The starting design was a 119-residue nanobody (VHH) modelled against an archaeal elongation factor 1-beta. Every structure here, and every effect on binding, was predicted by computation and not measured.

Target sequence: MGNVLVILRILPNSPDVDLDQLMERVKKTLPEKIVVREYKKEDMAFGLKSILVGLTMPDEEGYTETLEDKIRNVEGVEDITIENITRIL

Starting nanobody: QVKLQESGGGLVQPGESLTLSCAVSVRDINETGIGWYRQAPGKQREMVASIFGYDLTYYLDSVKGRFTVSRDNTKNTVKLQMNSLKPEDTAIYYCNADIYRGGKSQSYWGQGTQVTVSS

The predicted pose of the binder on its target:
């Protein structure tokens, strides 16, 4: 049984969304075993911003779908994209 | 196929520093997650540090604050600065590239470089 490091990008639905507040909402919706480790705010084209998030979770079936479903339903989230999944151990 | 080549390992005393370097043959290293793993004899290989886009990083708790991973996109290299080395850090250190496409990961590994911290 191991853990994975997941890198995902969150696209907010408005340039006016407070990205730190958005991440607090994201953290609250996630199950206990999915832990946000770090995130960075990044500039996109045309003045838009997104969040690149690194988190850890169990390497078990269903966790990826749970992660995606939970985050997509957070207020202020337009979309998410998984950029990388890699084994920690 | 991605090729990785580690360098910079060696024998040092506790408290000393080493810098490992990984040359990575990919078109855009900035979009590729690059990690350093280590494996001591009789133990499982473990992720030590990783770097991703926008210099998002991850560190194993026992090395956090002592090790720093960094990327040079112009040279397609990733470096691991290892400070305050301890005998417990003795291991073969591997560079790894994980390329995630279409919901699947493909891992590429270097040959490894030995780091020995003698007591």
């Amino acid at each position: 049984m191991g853990n994975v490091l997941v890198i995902l990008r969150i696209l907010p639905n408005s340039p006016d969304v407070d990205l730190d507040q958005l991440m607090e909402r994201v953290k609250k919706t996630l199950p206990e075993k999915i832990v946000v480790r770090e995130y960075k705010k990044e500039d996109m084209a045309f003045g838009l911003k997104s969040i690149l998030v690194g988190l850890t979770m169990p390497d078990e079936e269903g966790y990826t779908e749970t992660l995606e479903d939970k985050i997509r339903n957070v207020e202020g989230v337009e979309d998410i994209t998984i950029e990388n999944i890699t084994r920690i151990l | 196929q991605v090729k990785l080549q580690e360098s910079g390992g060696g024998l040092v005393q506790p408290g000393e520093s080493l810098t490992l370097s990984c040359a990575v043959s990919v078109r855009d290293i900035n979009e590729t997650g690059i990690g350093w793993y280590r494996q001591a004899p009789g133990k499982q290989r473990e992720m030590v540090a990783s770097i991703f886009g926008y210099d998002l990083t991850y560190y194993l708790d026992s090395v956090k604050g002592r090790f720093t991973v960094s990327r040079d996109n112009t040279k397609n290299t990733v470096k691991l600065q290892m400070n305050s080395l301890k005998p417990e850090d003795t291991a073969i250190y591997y560079c790894n590239a994980d390329i995630y496409r279409g919901g699947k990961s493909q891992s590429y590994w270097g040959q490894g470089t030995q780091v020995t911290v003698s007591s």

Both chains are numbered sequentially, without an antibody numbering scheme. The nanobody lay across the target's β-strands. In CDR2, Phe52, Leu56 and Tyr58 covered a hydrophobic patch formed by target Leu5, Ile7, Leu52 and Ile88, while Tyr54 rested on target Glu42. CDR3 residues Asp98, Tyr100 and Ser105 followed the target strand from Ile82 to Thr86, and framework residues Tyr37 and Met47 held the end of that strand and the tail beyond it. Each design below was made from the best one so far, called the parent.

## Design 1: F52T

F52T sharply lowered predicted affinity. The binder's Phe52 had packed against target Leu5, Ile7 and Asn84, and with threonine no reliable pose was found. A short, partly polar side chain probably could not cover the surface that the ring had buried.

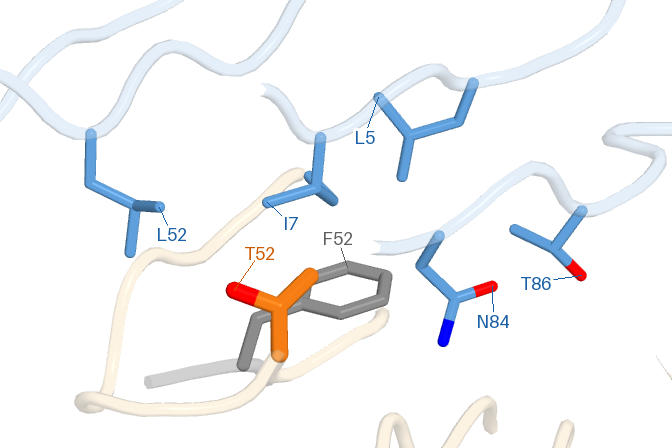
F52T laid onto the parent's pose near target Leu5, Ile7 and Asn84, with the old side chain gray, the new one orange and target residues blue. Here and below, any dashes link polar atoms that lie close in one sampled model; a bond that most other predictions lack is treated as absent in the text.

## Design 2: L56I and N96Q

What L56I and N96Q did to modelled binding was weaken it greatly. The binder's Leu56 had nestled among target Ile7, Glu38, Tyr39, Lys40 and Leu52, whereas its Asn96 only grazed target Thr86. The variant had no dependable pose. Isoleucine branches closer to the backbone and may have fitted poorly, but the longer Gln96 could also have been responsible.

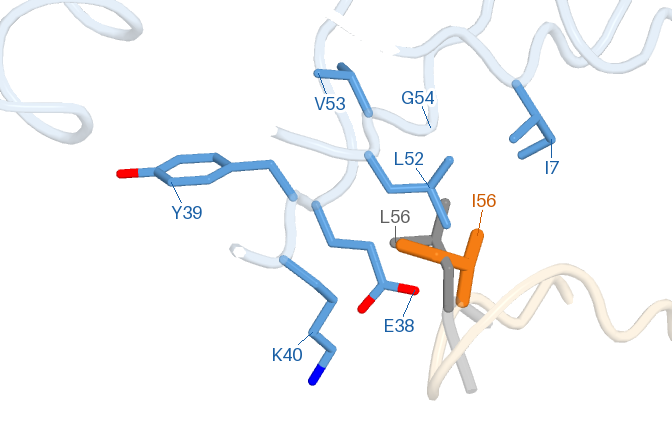
L56I beside target Ile7, Glu38, Tyr39, Lys40 and Leu52.

## Design 3: S50I and L56A

Once S50I and L56A were introduced, the predicted interaction weakened severely. The binder's Ser50 had made no lasting contact, and the variant could not be placed with confidence. Alanine would leave most of the leucine's space empty, and isoleucine at 50 might crowd its neighbours. The two effects could not be separated.

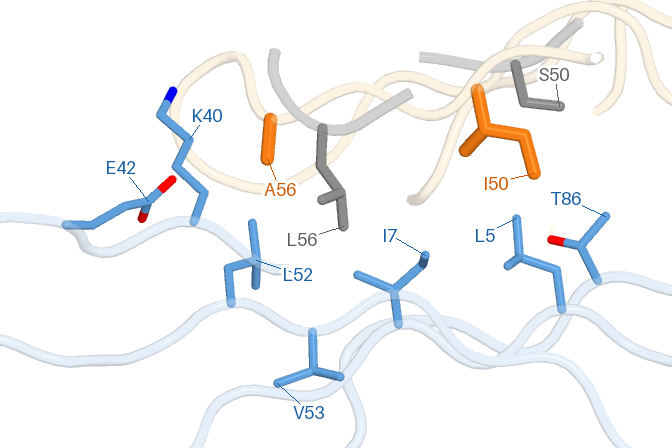
L56A and S50I with target Leu5, Ile7, Lys40 and Leu52.

## Design 4: G53W and S105G

The G53W/S105G variant was predicted to bind less strongly. The binder's Trp53 packed on target Ile7 and Leu52, where glycine had only brushed Leu52, and its Thr57 gained a backbone hydrogen bond to target Glu38. However, Gly105 lost the serine's hydrogen bond to the target's Ile85 backbone, and binder Phe52 and Asp98 both let go of target Asn84. The added packing apparently did not repay the looser hold on that strand.

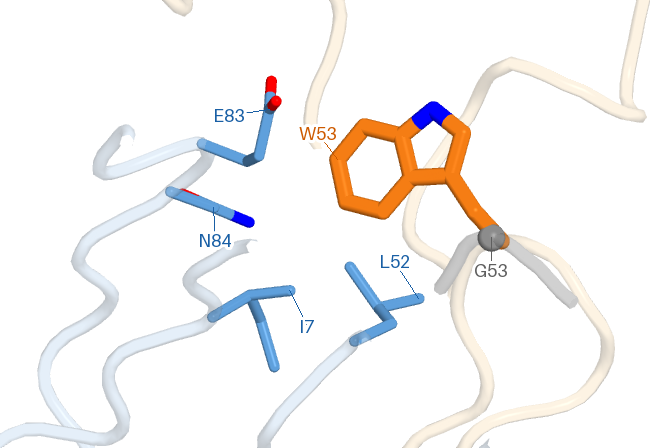
G53W near target Ile7, Leu52, Glu83 and Asn84.

## Design 5: F52V and G53S

Following F52V and G53S, computed binding was greatly reduced. No trustworthy pose emerged. Valine, like threonine, lacks the reach of the ring that had covered target Leu5, Ile7 and Asn84, although replacing the flexible Gly53 may also have strained the binder's loop.

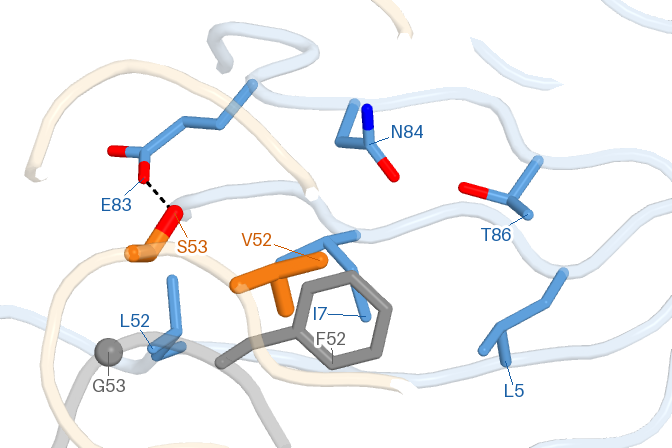
F52V and G53S with target Leu5, Ile7, Leu52 and Asn84.

## Design 6: S105D

S105D cut predicted affinity steeply. The binder's Ser105 had hydrogen-bonded to the backbone of target Ile85, and the variant had no well-defined pose. Aspartate cannot normally donate a hydrogen bond as a hydroxyl can, and its charge may have been unwelcome beside the strand.

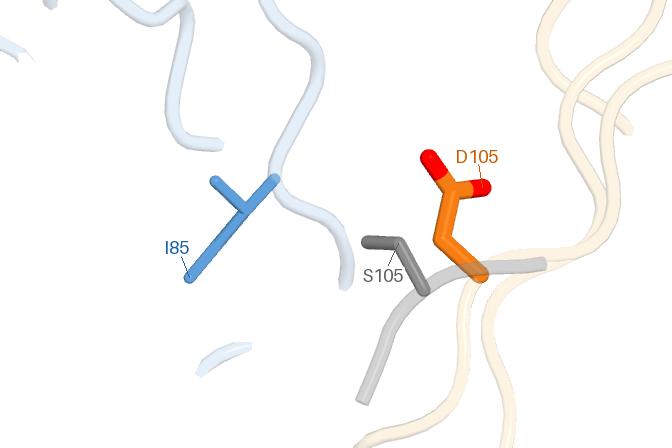
S105D beside target Ile85.

## Design 7: D98N

What D98N did to predicted binding was strengthen it greatly. The binder's Asp98 had a backbone hydrogen bond to target Asn84 and both hydrogen-bonded to and packed on target Thr86. Asn98 kept the backbone bond and the packing, and its side chain now bonded to Asn84 and the Ile85 backbone in place of Thr86. The amide has nearly the same shape, but can donate hydrogen bonds and has no charge to bury, which probably suited this strand. This design became the parent.

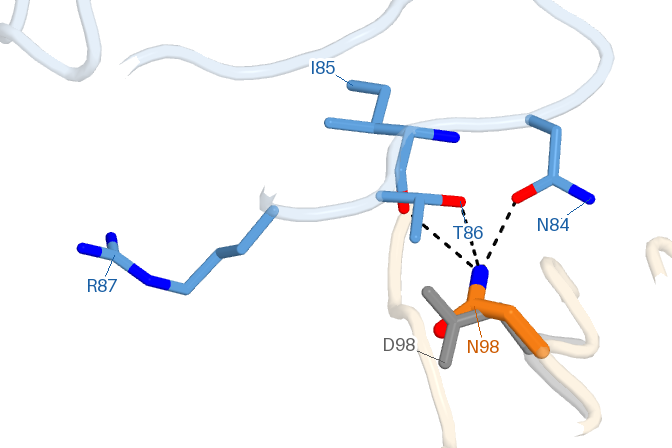
D98N against target Asn84, Ile85 and Thr86.

## Design 8: L56W and Y58R

With L56W and Y58R in place, the modelled interaction became far weaker. The binder's Tyr58 had packed on target Leu5, Arg37 and Ile88, and no convincing pose remained. Tryptophan may have been too large for the leucine's site, while arginine would bring a positive charge to a hydrophobic patch next to target Arg37. Either could have sufficed.

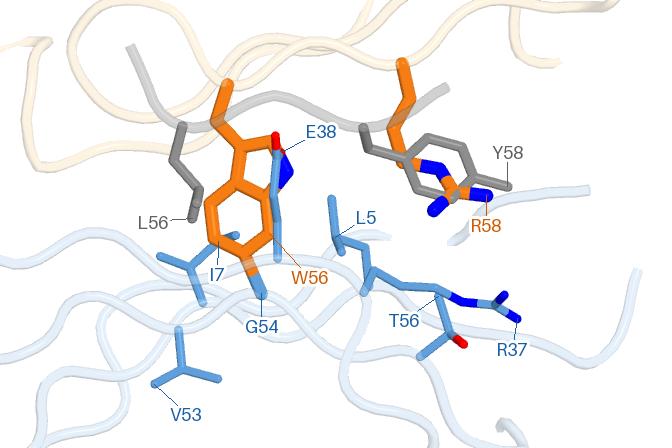
L56W and Y58R near target Leu5, Ile7, Arg37 and Glu38.

## Design 9: Y54P and S107E

The Y54P/S107E variant was expected to bind more strongly. The binder's Pro54 gave up the tyrosine's hydrogen bond to target Glu42 but packed on both Glu42 and Leu52. Its Phe52 shifted from target Leu5 toward Leu52 and Glu83. Binder Glu107 just reached target Thr86, where serine had made no regular contact. Proline may have settled CDR2 into a useful shape, but neither change was tested alone. Both were carried forward.

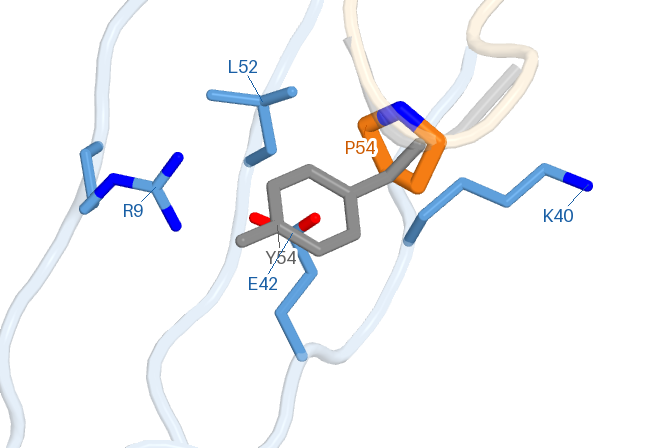
Y54P with target Lys40, Glu42 and Leu52.

## Design 10: N98E

Following N98E, predicted binding was much reduced. The binder's Glu98 kept the backbone bond to target Asn84 and packed on Asn84 and Thr86, but lost the side-chain hydrogen bonds that asparagine had made to Asn84, Ile85 and Thr86. Binder Pro54 also lost its packing. Both acids had now fared worse than the amide, suggesting a preference for a neutral hydrogen-bond donor.

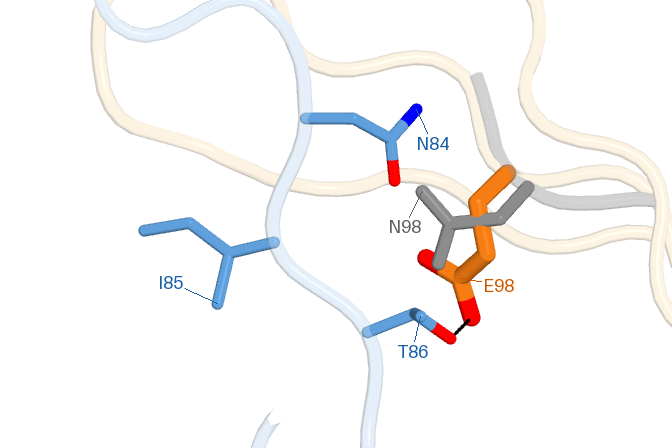
N98E against target Asn84, Ile85 and Thr86.

## Design 11: G33L

G33L raised predicted affinity. Gly33 in the binder's CDR1 had scarcely reached target Asn84, whereas leucine packed on target Ile7, Asn84 and Thr86, probably filling a gap between the chains. Binder Asp61 also gained a salt bridge to target Arg37, although Phe52 lost its contact with target Asn84 and Asn98 its bond to the target's Ile85 backbone. This design became the parent.

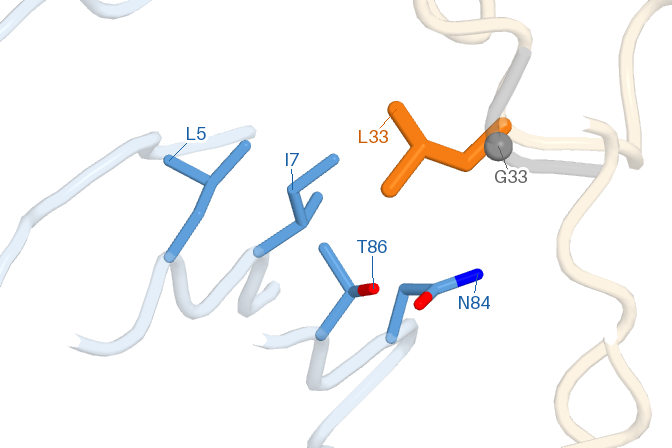
G33L among target Leu5, Ile7, Asn84 and Thr86.

## Design 12: L56H

What L56H did to computed binding was weaken it. The binder's His56 still packed on target Lys40 and Leu52 and hydrogen-bonded to the backbone of target Leu52 and Gly54, but lost the leucine's contacts with Ile7, Glu38 and Tyr39. Binder Leu33 also left target Ile7. The new polar bonds seemed a poor trade for close hydrophobic packing.

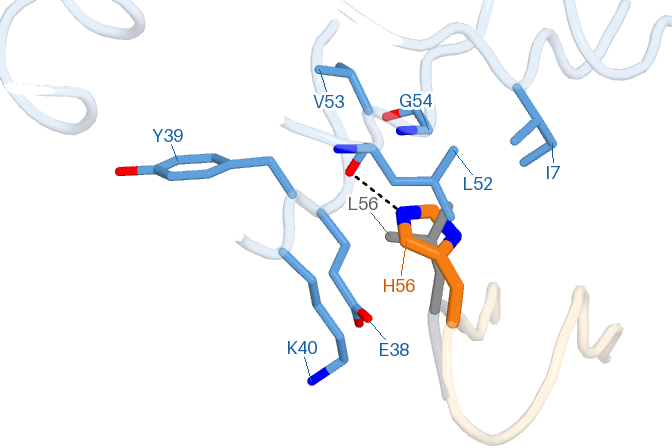
L56H with target Ile7, Lys40, Leu52 and Gly54.

## Design 13: F52W

Once F52W was introduced, the predicted interaction persisted about unaltered. The binder's Trp52 kept the phenylalanine's contacts with target Ile7, Leu52 and Glu83 and added Asn84, while its Pro54 lost packing on target Glu42 and Leu52. Set beside threonine and valine, this suggested that the position needed a large ring, with little to gain beyond phenylalanine. The parent was kept.

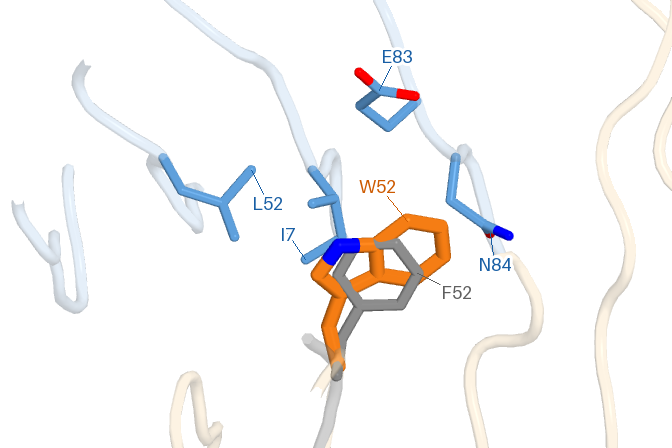
F52W against target Ile7, Leu52, Glu83 and Asn84.

## Design 14: G102S

The G102S variant was predicted to bind about as strongly as the parent. Neither glycine nor serine at this CDR3 position made a lasting contact with the target, and the change was not kept.

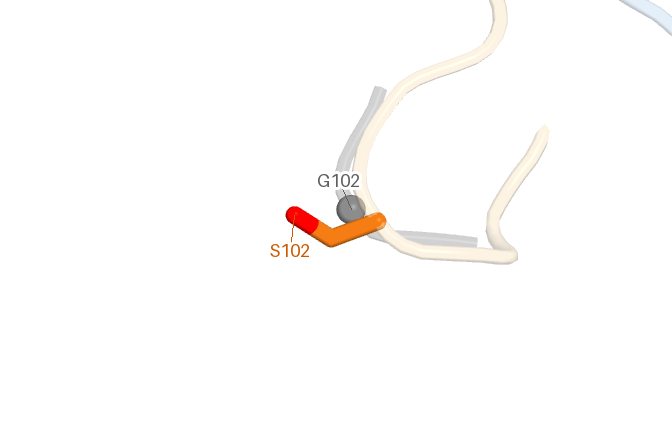
G102S, with no target residue close enough to be drawn.

## Design 15: D55G

Following D55G, modelled binding was essentially unaltered. Aspartate and glycine at this binder position both only skimmed target Glu38 and Lys40, so the acid had probably gained little from the nearby lysine. The parent stayed.

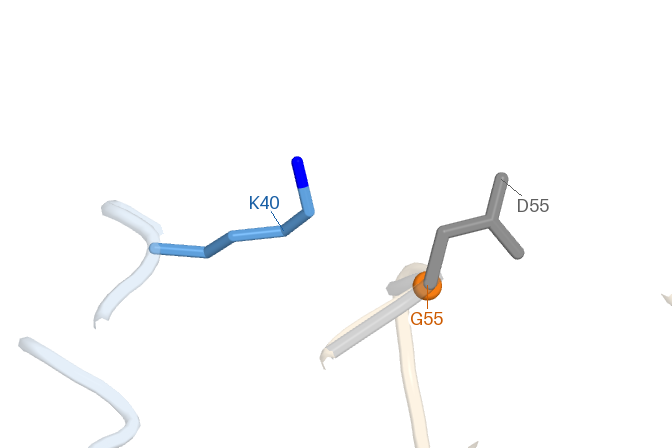
D55G near target Lys40.

## Design 16: P54K and E107L

P54K with E107L left predicted affinity about the same. The binder's Lys54 lost the proline's packing on target Lys40, Glu42 and Leu52 and formed no stable pairing with Glu42. Its Leu107 grazed target Thr86, as glutamate had. Both residues from design 9 could thus be replaced at little cost in this parent, and the contacts did not explain that earlier gain. Neither change was kept.

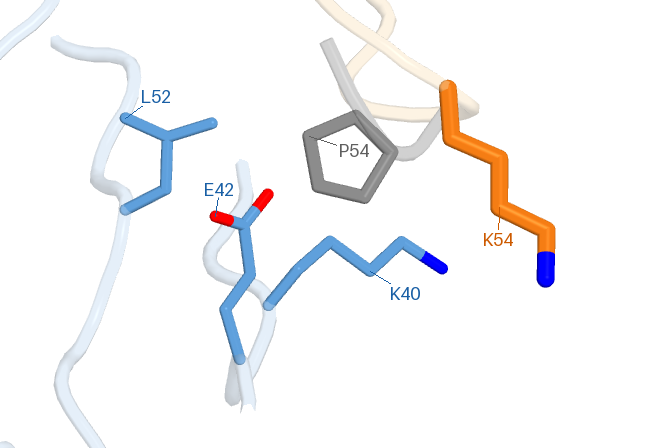
P54K beside target Lys40, Glu42 and Leu52.

## Design 17: L56M and T57S

What L56M and T57S did to predicted binding was weaken it. The binder's Met56 retained most of the leucine's contacts, but exchanged target Ile7 for Val53. Its Ser57 lost the threonine's hydrogen bond to target Glu38. As with L56H, binder Leu33 also left Ile7. Uncovering that residue may have mattered, though the lost hydrogen bond could share the blame.

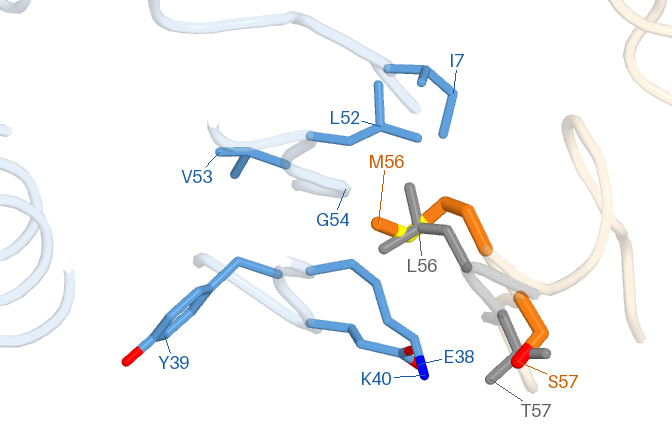
L56M and T57S with target Ile7, Glu38, Leu52 and Val53.

## Design 18: Y100F

With Y100F introduced, the computed interaction held roughly steady. The binder's Phe100 packed along target Ile82 to Ile85 just as tyrosine had, suggesting that the ring mattered more than the hydroxyl. Binder Ser105 lost its bond to the target's Ile85 backbone, while Tyr37 gained one to target Thr86. The parent was retained.

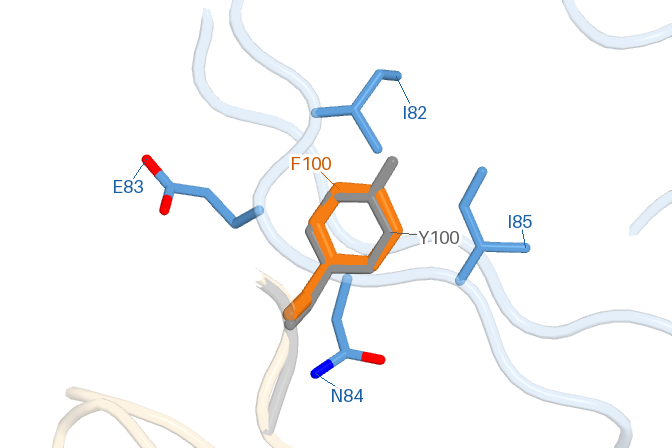
Y100F along target Ile82, Glu83, Asn84 and Ile85.

## Design 19: L56G and E107A

The L56G/E107A variant was predicted to bind far less strongly. The binder's Gly56 lost all of the leucine's packing on target Ile7, Glu38, Tyr39, Lys40 and Leu52, while its Ala107 lost only a glancing contact with target Thr86. The emptied site at 56 was the likelier cause, though the pairing did not prove it.

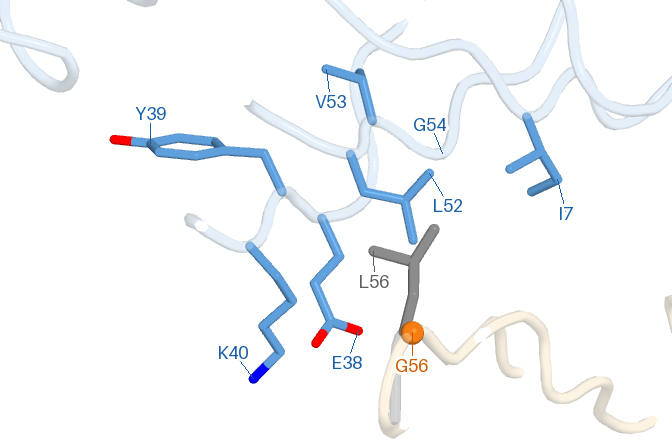
L56G with target Ile7, Glu38, Tyr39, Lys40 and Leu52.

## What the target wants

The best was design 11, which carried G33L, Y54P, D98N and S107E. It had a confidently modelled interface and was predicted to bind far better than the start.

Final nanobody: QVKLQESGGGLVQPGESLTLSCAVSVRDINETLIGWYRQAPGKQREMVASIFGPDLTYYLDSVKGRFTVSRDNTKNTVKLQMNSLKPEDTAIYYCNANIYRGGKSQEYWGQGTQVTVSS

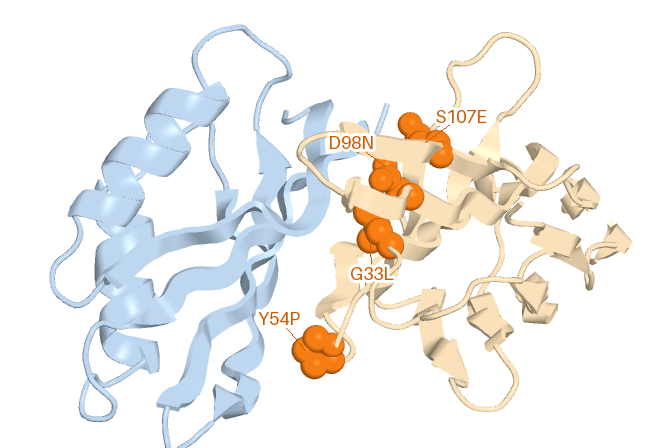
The final complex, with the target pale blue, the binder pale orange and the side chains that differ from the start as orange spheres.

The predictions favored close hydrophobic cover around target Ile7 and Leu52: leucine at binder position 33, a large aromatic at 52 and leucine at 56. Every design that replaced Leu56 fared worse, although only histidine was tested alone. Along target Ile82 to Thr86, they favored a neutral amide at binder position 98 and accepted either tyrosine or phenylalanine at 100. Serine was the best residue tried at 105, though its hydrogen bond was not always needed. Binder Tyr37, Met47 and Tyr58 held the target's tail around Ile88, but none was varied alone.

Binder positions 54, 55, 102 and 107 appeared more forgiving. The predictions argued against small side chains at 52 or 56, a polar ring at 56, and acids at 98 or 105.